# Antibody mutations at the surface of a MoaD family protein

Target, a MoaD family protein from Eubacteriales: MAIYVKFMSYLSNITGTSEYHIKNPCKTMEDVMEHLMDQFPDLREELFDEFGDIGYIYQIILNGRRILWPGEKEISVLPGDEILFLAFLGGG

Starting antibody Fv: VH: QVQLQQSGGGSVKPGGSLKLSCSASGFQSLMAKFSWVRQTPEKRLEWVASMKILLPALYPDTVKGRFTISRDTVKNIVYLQMSSLRSEDTAMYYCVRNGLPNNYWGQGTTVTVSS VL: DVLLTQTPLSLPVSLGEQASISCRSSQSLLDSRGNNQLEWYLQKPGQSPKLLIYKASNRASGVPDRFSGSGSGTDFTLKISRVEAEDLGIYYCFQNLQVPYTFGGGTKLEIK

Predicted structure:
């Protein structure tokens, strides 16, 4: 089983896909994010502000629950989990 | 590495309107901050607008309600719409892409408001 | 509004001398993260302003190490350890802590 990742709106243009399946072993959200940043290098430049915090227009949703980044980076993940990246853009 | 090219200045009578443009080169994050700063003939510098996408733009009281900053995020063009212009708005107008450890300034566009 | 008062208004110096410019703020510029939100700019004749110092003491990229900023809260100083001909122009301090953001009145550096 895989971890299912979805990129909405503007972010799917950055990644080139609206869906991505992580088949690599990941135990935490930090593992997931490291994998995604390696797979989609342009995503790192867009998602984070100068302090390393998630940009104010972006949200990370794990199984329907908004998570804080980097404050909740050690939250456990399991195969079959769904992770959604949202961008709240006025025109996009 | 970021270049800002300005246009749209000129002379106008009091009560008139002008729209200044500022084209930013290269990749610009959606979260990038842009500002407008003006320099009076006496060489005083005045901040006149700042914006970050999806947040309320910020203005000093001297221009609030008369000036509007906006950004075309596809073309990365930042605008300053100026209306109800007064003689005290006469200045060199600079656009600025804020950031650290450097910010970037356009070359300046002259606005003259006179009868 | 935050008032920034620069002294002196004009600073004539000989090449190779140290120059020192003061900026005093009517209110503390220290933010909640412990940073002083004060910047120094140089505008050379015929050019746009250029950032020299941010957060009171950090040099912007490409700025020579003869430029140094110091101070905290309400009192700030820009020093040039050995003035060169290329340092001619008007120096401004700027606060970006409180809206409206404000500049100092400027200090003109003049080379004898």
């Amino acid at each position: 089983m895989a971890i299912y990742v979805k990129f909405m709106s503007y972010l799917s243009n950055i990644t080139g896909t609206s869906e991505y399946h992580i088949k690599n072993p990941c135990k935490t959200m930090e593992d997931v994010m490291e994998h995604l940043m390696d797979q989609f290098p342009d995503l790192r430049e867009e998602l984070f502000d100068e302090f390393g915090d998630i940009g104010y227009i972006y949200q990370i949703i794990l199984n329907g629950r908004r998570i804080l980044w980097p404050g909740e980076k050690e939250i456990s993940v399991l195969p079959g989990d769904e992770i959604l990246f949202l961008a709240f853009l006025g025109g996009g | 590495q970021v270049q800002l090219q300005q246009s749209g200045g000129g002379s106008v009578k009091p009560g008139g309107s002008l729209k200044l443009s500022c084209s930013a080169s290269g990749f610009q994050s959606l979260m990038a901050k842009f500002s407008w700063v003006r320099q009076t003939p006496e060489k005083r510098l005045e901040w006149v607008a700042s914006m970050k996408i999806l947040l309320p733009a910020l203005y000093p009281d001297t221009v609030k309600g008369r000036f509007t900053i906006s950004r075309d995020t596809v073309k990365n063009i930042v605008y300053l719409q100026m209306s109800s212009l007064r003689s005290e708005d006469t200045a060199m107008y600079y656009c600025v892409r804020n950031g650290l450890p450097n910010n970037y300034w356009g070359q300046g566009t002259t606005v003259t408001v006179s009868s | 509004d935050v008032l920034l008062t620069q002294t002196p208004l004009s600073l004539p110096v000989s090449l190779g001398e140290q120059a020192s410019i003061s900026c005093r703020s009517s209110q503390s510029l220290l933010d909640s993260r412990g940073n002083n939100q004060l910047e120094w700019y140089l505008q050379k004749p015929g050019q746009s302003p250029k950032l020299l110092i941010y957060k009171a003491s950090n040099r912007a990229s490409g700025v020579p190490d003869r430029f140094s900023g110091s101070g905290s809260g309400t009192d700030f100083t820009l020093k040039i350890s050995r003035v060169e001909a290329e340092d001619l122009g008007i120096y401004y301090c700027f606060q970006n802590l409180q809206v409206p953001y404000t500049f100092g009145g400027g200090t003109k550096l003049e080379i004898k």

The target site includes helical residues Y10 and I14, an acidic stretch from D42 to D53 that runs from a helix into a loop, the neighbouring G55 to Y58 segment, and loop residues F88 to G90. Antibody residues are prefixed HC (heavy chain) or LC (light chain), and unprefixed residues belong to the target. Numbering is sequential along each chain, not by an antibody scheme.

All structures and binding effects here are predicted by computation, not measured in a laboratory. Each trial mutates the working design, the best so far, and is compared with it.

## The Y56 region and the acidic stretch

Trial 1 combines HC K52R and HC L55Q in CDR-H2, HC G99R in CDR-H3 and LC V99T in CDR-L3. The starting antibody has no reliable placement on the target, so the old contacts are unknown. The variant outperforms it in silico and becomes the working design. HC R99 lies against E45 and forms a salt bridge with it, HC Q55 rests on Y56, HC R52 grazes Y56, and LC T99 makes no stable contact. A positive charge plausibly suits this acidic surface, though no single mutation can be credited.

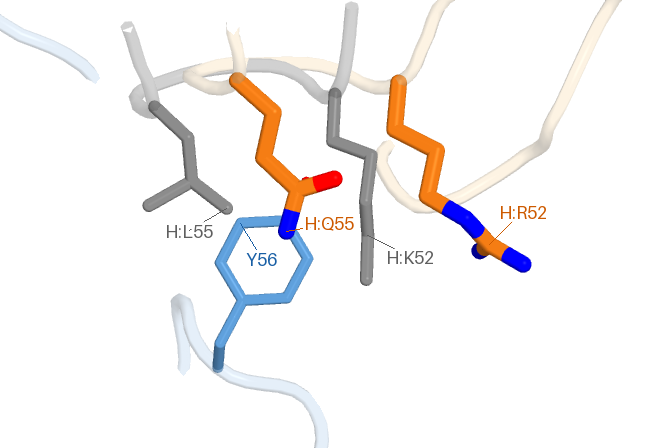
HC L55Q and HC K52R near target Y56, with old side chains in gray, new ones in orange and target residues in blue. Here and below, any dashes link polar atoms that lie close in one sampled model; the text follows the consensus of the predictions, so the two can differ.

Trial 2 pairs HC I53E with LC N35D. The isoleucine makes a backbone hydrogen bond to Y56, and the asparagine brushes F51. The pair is expected to hurt and is dropped. The antibody can no longer be placed reliably, perhaps because the acidic site repels the added negative charges.

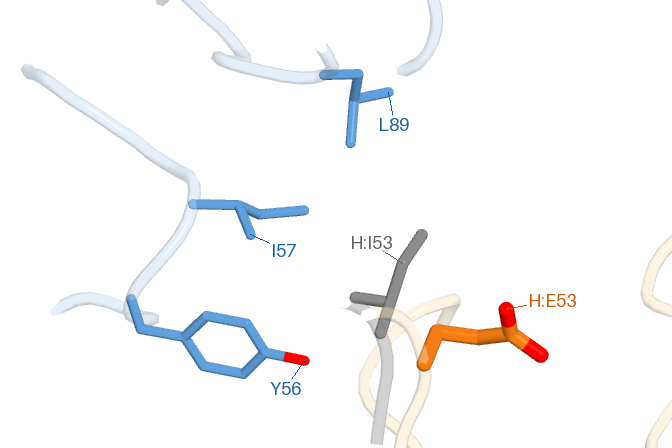
HC I53E with target Y56, I57 and L89.

Trial 3 makes HC N98T, at a CDR-H3 position with no stable target contact. It outperforms the working design in silico and is kept. The threonine has no lasting contact either, but HC M31 gains packing and a backbone hydrogen bond with E46, and HC I53 settles against Y56. The benefit therefore seems indirect, possibly through loop shape.

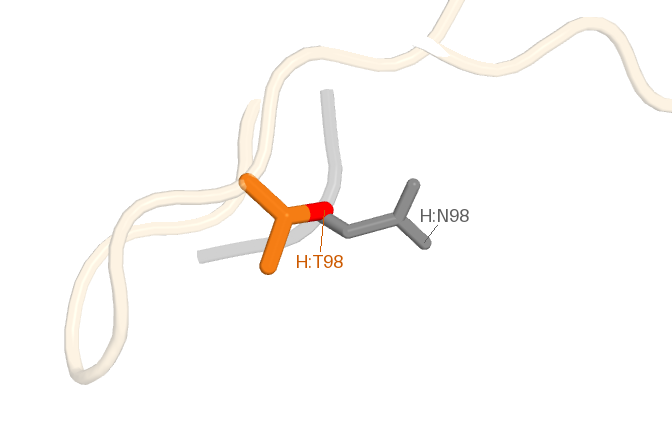
HC N98T, with no target residue near enough to draw.

## Contacts around Y10, I57 and F51

Trial 4 tests HC Q28W in CDR-H1, where the glutamine has a backbone hydrogen bond to Y10. Predicted performance is about the same, so the glutamine stays. Tryptophan makes the same bond, which probably depends little on the side chain.

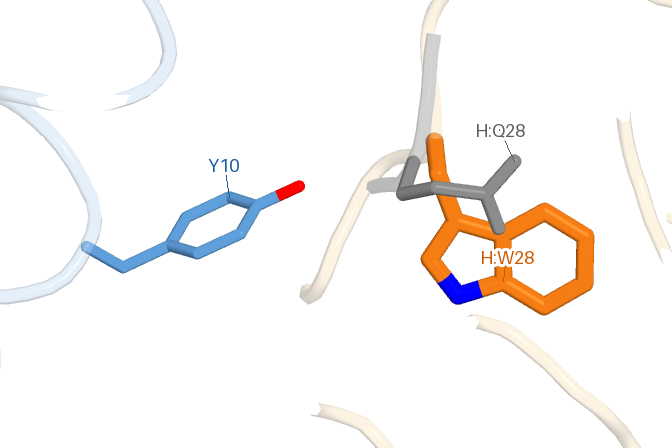
HC Q28W beside target Y10.

Trial 5 brings together HC F27K, HC I53Y and HC N102Y. The phenylalanine lies against I14, D42, E45 and E46. The isoleucine contacts Y56 and I57, and the asparagine hydrogen-bonds to E45. The set underperforms in silico and is discarded. HC K27 trades packing for salt bridges with D42 and E45, HC Y53 keeps its backbone bond but leans on I57 and L89, and HC Y102 only skims E45. Although HC L54 reaches G90, HC Q28 loses its bond to Y10 and HC M31 loses its hold on E46. The new charge pairs may not make up for a less well seated CDR-H1.

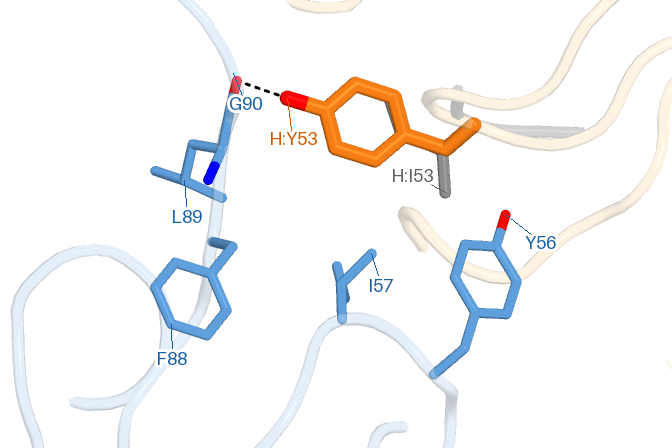
HC I53Y among target Y56, I57, F88, L89 and G90.

In trial 6, HC I53R and HC N102D replace the same isoleucine on Y56 and I57 and the same asparagine bonded to E45. This variant underperforms by a wide margin in silico and is not kept. With no dependable model of the complex, the cause is uncertain. Aspartate could repel E45, and arginine may fit poorly against a largely nonpolar patch.

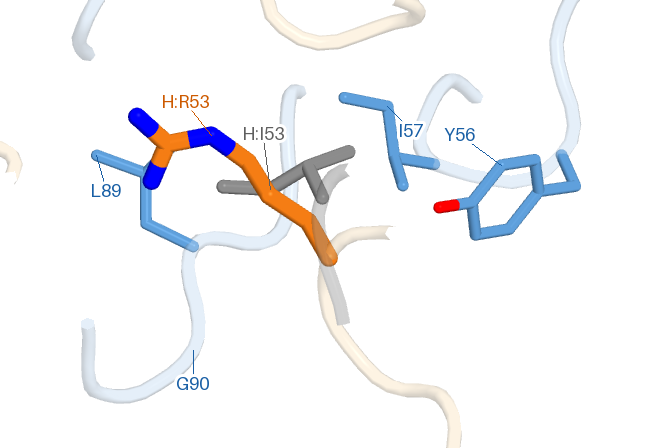
HC I53R with target Y56, I57, L89 and G90.

Trial 7 introduces LC N35T and LC N96D. The first asparagine lightly touches F51, while the second has no persistent contact. Together the mutations are expected to help, and both enter the working design. LC T35 still only brushes F51 and LC D96 gains no partner, so the contacts do not explain the improvement.

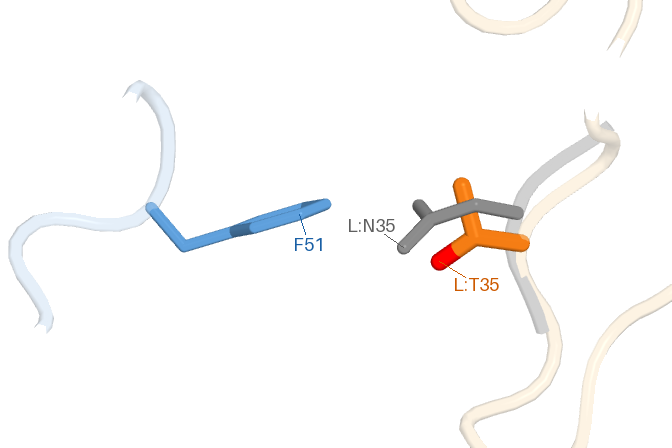
LC N35T beside target F51.

Trial 8 repeats HC Q28W with the updated light chain, again replacing a glutamine with a backbone bond to Y10. The result is essentially level in silico, and the mutation is left out. The bond persists, and the larger ring adds no target contact.

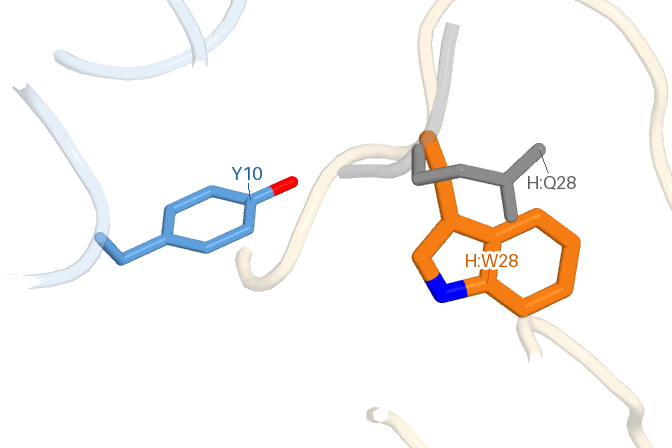
HC Q28W and target Y10.

Trial 9 makes HC S29K, replacing a serine that hydrogen-bonds to E46. The change is expected to hurt, so the serine remains. Lysine forms a salt bridge with E45, but HC R97 loses its own bridge to that residue, and HC F27 no longer packs against E45 or E46. The long side chain appears to compete for an already paired glutamate and to disturb its neighbours.

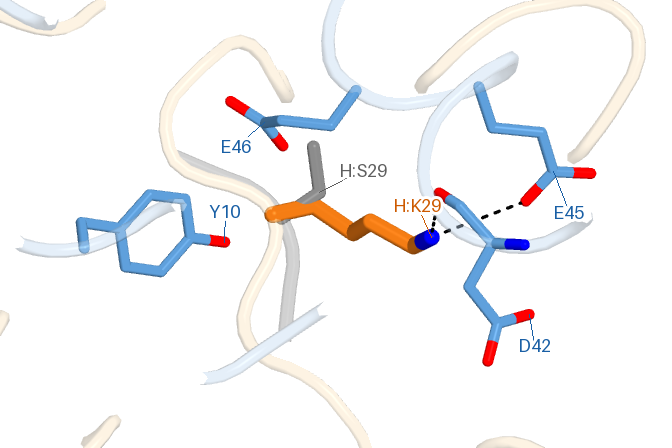
HC S29K with target Y10, D42, E45 and E46.

## The L89 loop and the E50 to D53 segment

Trial 10 combines HC I53L, HC L54I, LC R33E and LC Y54D. Beforehand, HC I53 contacts Y56, and HC L54 rests on L89 and G90. LC R33 lies against F51 and forms a salt bridge with D53, while framework residue LC Y54 meets E50. The combination is expected to hurt greatly and is dropped. No trustworthy binding geometry emerges. Placing two carboxylates near E50 and D53 is a likely cause, although the altered branching in CDR-H2 may also contribute.

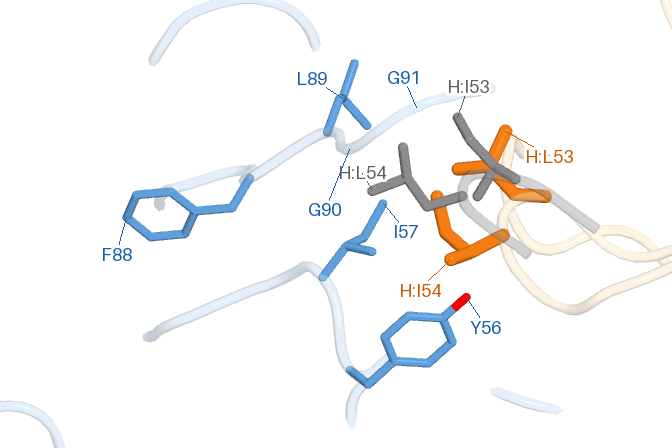
HC L54I and HC I53L with target Y56, I57 and F88 to G91.

## The heavy-chain loops across Y10, E45 and Y56

Trial 11 joins HC Q28W with HC F34Y and HC N103Q. Of the old residues, only the glutamine has a stable target contact, its backbone bond to Y10. The trio outperforms the working design in silico and is carried forward. HC W28 keeps that bond, and the other two still make no lasting contact. Nearby, however, HC N102 now packs against E45 and HC Y104 hydrogen-bonds to it. Since HC Q28W alone is neutral, the gain probably requires at least one of its companions, perhaps acting on the position of CDR-H3.

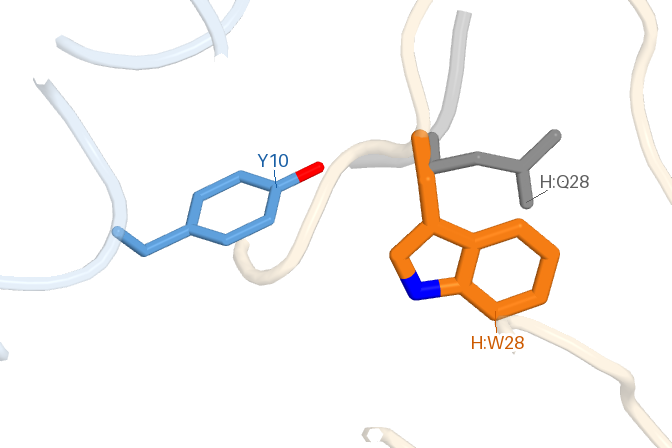
HC Q28W shown next to target Y10.

Trial 12 applies HC W28M to the tryptophan bonded to Y10. Methionine underperforms in silico, and tryptophan stays. The backbone bond survives, but the hydrogen bond from HC Y104 to E45 disappears. This side chain may influence the neighbouring loop, though its own contacts do not show how.

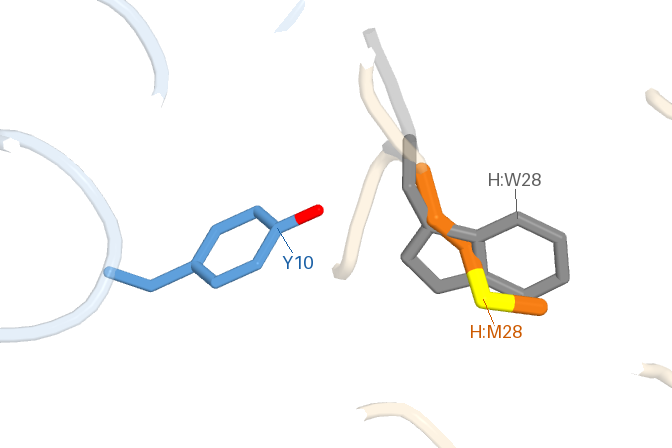
HC W28M beside target Y10.

Trial 13 comprises HC W28T, HC Q55L, LC T35F and LC L97V. In the working design, HC W28 bonds to Y10, HC Q55 both packs against and hydrogen-bonds to Y56, LC T35 grazes F51, and LC L97 has no stable contact. In silico the variant underperforms badly, and it is set aside. HC T28 loses the Y10 bond and only brushes I14 and E46, while HC L55 keeps the packing without the hydrogen bond. LC F35 now presses on F51, and HC I53 and HC L54 on I57, but HC N102 and HC Y104 lose contacts with E45, and LC K55 loses packing with E50. The extra nonpolar contact apparently cannot offset these losses.

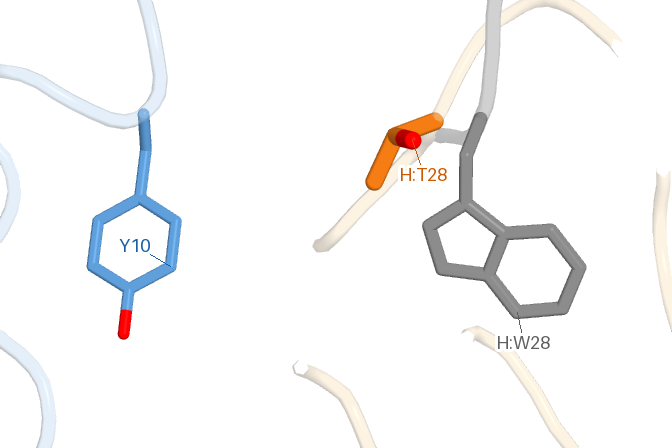
HC W28T with target Y10.

Trial 14 changes adjacent CDR-H2 residues with HC R52P and HC I53E. The arginine just reaches Y56, and the isoleucine holds it through packing and a backbone bond. These mutations are expected to hurt substantially, and neither is kept. Proline makes no stable contact and glutamate only skims Y56. New contacts appear at Y10, I57 and E50, but packing is lost between HC F27 and E45, HC L54 and L89, and HC Q55 and Y56. Proline's restricted backbone, the added charge or both may shift how the antibody sits.

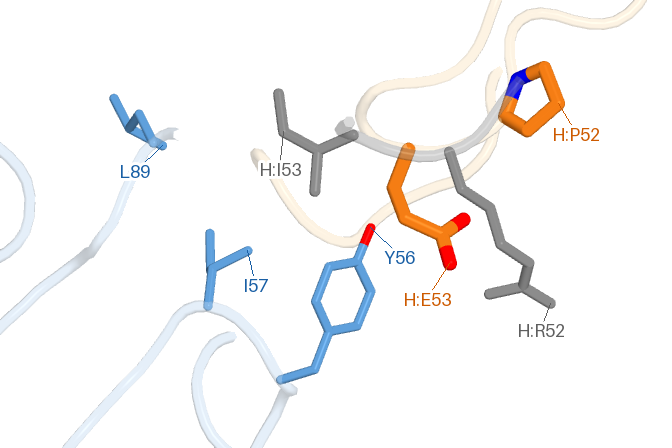
HC I53E and HC R52P with target Y56, I57 and L89.

Trial 15 makes HC M31Q, HC Q55L and HC R99G. The methionine has a backbone bond to E46 and nestles against E46, G55, Y56, I57 and Y58. HC Q55 bonds to and rests on Y56. The arginine hydrogen-bonds to the backbone of E45, E46 and F48 and lies along E45 and D49. The set strongly underperforms in silico and is discarded. HC Q31 adds bonds to the backbone of E46 and F48 but packs only against I57 and Y58. HC L55 lacks the Y56 hydrogen bond, HC G99 merely grazes F48 to E50, and HC L100 and LC Y54 come away from E50. Losing the arginine's network is a plausible cause, though it is not tested separately.

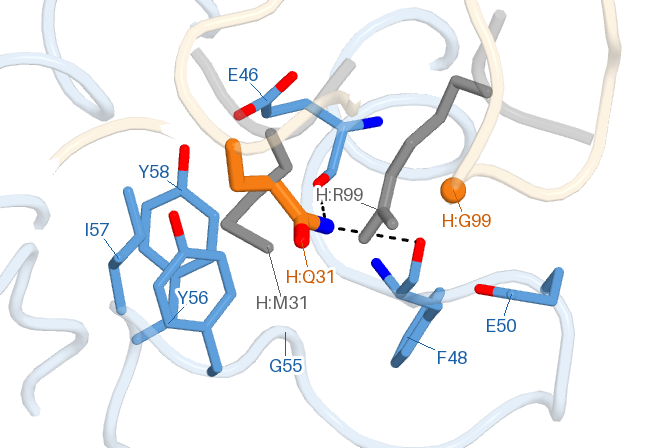
HC M31Q and HC R99G with target E46, F48, E50 and G55 to Y58.

Trial 16 pairs HC F27W with HC Y104E. The phenylalanine sits against I14, D42 and E45, and the tyrosine hydrogen-bonds to E45. The pair is expected to hurt severely, so the working design stands. HC W27 packs against Y10 and I14 instead, HC E104 has no stable contact, and packing is lost from HC N102 to E45 and from LC Y54 to E50. The bigger ring may not fit the old space, and E45 probably repels the new glutamate.

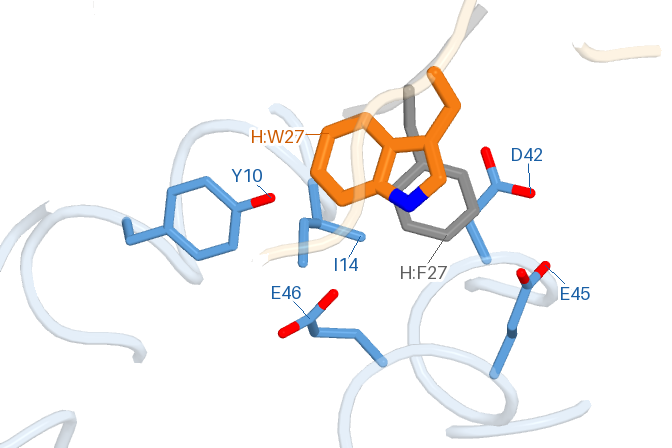
HC F27W among target Y10, I14, D42, E45 and E46.

## The whole interface

The best design is the one from trial 11. It far outperforms the start in silico and has a confidently predicted interface. It carries HC Q28W, HC F34Y, HC K52R, HC L55Q, HC N98T, HC G99R, HC N103Q, LC N35T, LC N96D and LC V99T.

Its sequence: VH: QVQLQQSGGGSVKPGGSLKLSCSASGFWSLMAKYSWVRQTPEKRLEWVASMRILQPALYPDTVKGRFTISRDTVKNIVYLQMSSLRSEDTAMYYCVRTRLPNQYWGQGTTVTVSS VL: DVLLTQTPLSLPVSLGEQASISCRSSQSLLDSRGTNQLEWYLQKPGQSPKLLIYKASNRASGVPDRFSGSGSGTDFTLKISRVEAEDLGIYYCFQDLQTPYTFGGGTKLEIK

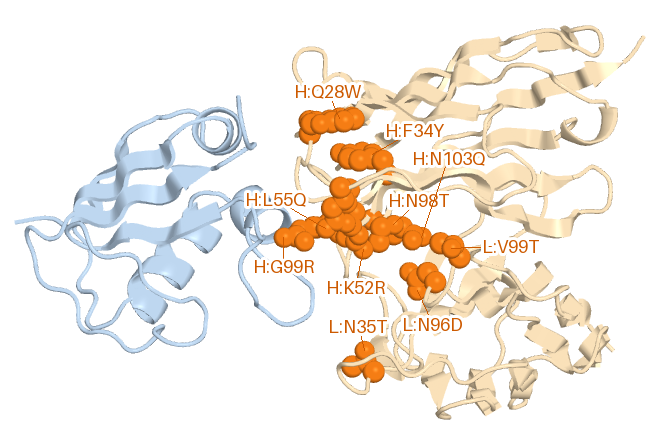
The final complex, with the target in pale blue, the antibody in pale orange and side chains that differ from the start as orange spheres.

Along the acidic stretch, the predictions favor well-placed positive charges and hydrogen-bond donors. HC R97 and HC Y104 engage E45, the small HC S29 bonds to E46, and HC R99 reaches the adjoining target backbone. LC K55 and LC R33 pair with E50 and D53 while lying against F51, and HC L100 and LC Y54 cover E50.

Beside these, they favor nonpolar side chains: HC F27 at I14, HC L30 at Y10 and I57, HC M31 along G55 to Y58, HC I53 at Y56 and HC L54 at L89. HC W28 supplies a backbone bond to Y10, and HC Q55 a hydrogen bond to Y56. Residues without target contacts can matter too, as HC T98 shows.

The predictions disfavor new acidic residues facing the site, lysine at HC 29, and trading established hydrogen bonds for more nonpolar contact. Every variant that replaces HC F27 or HC I53 also fares worse, although always alongside other mutations. Even on this acidic target, added positive charge looks most promising where it leaves existing packing and salt bridges intact.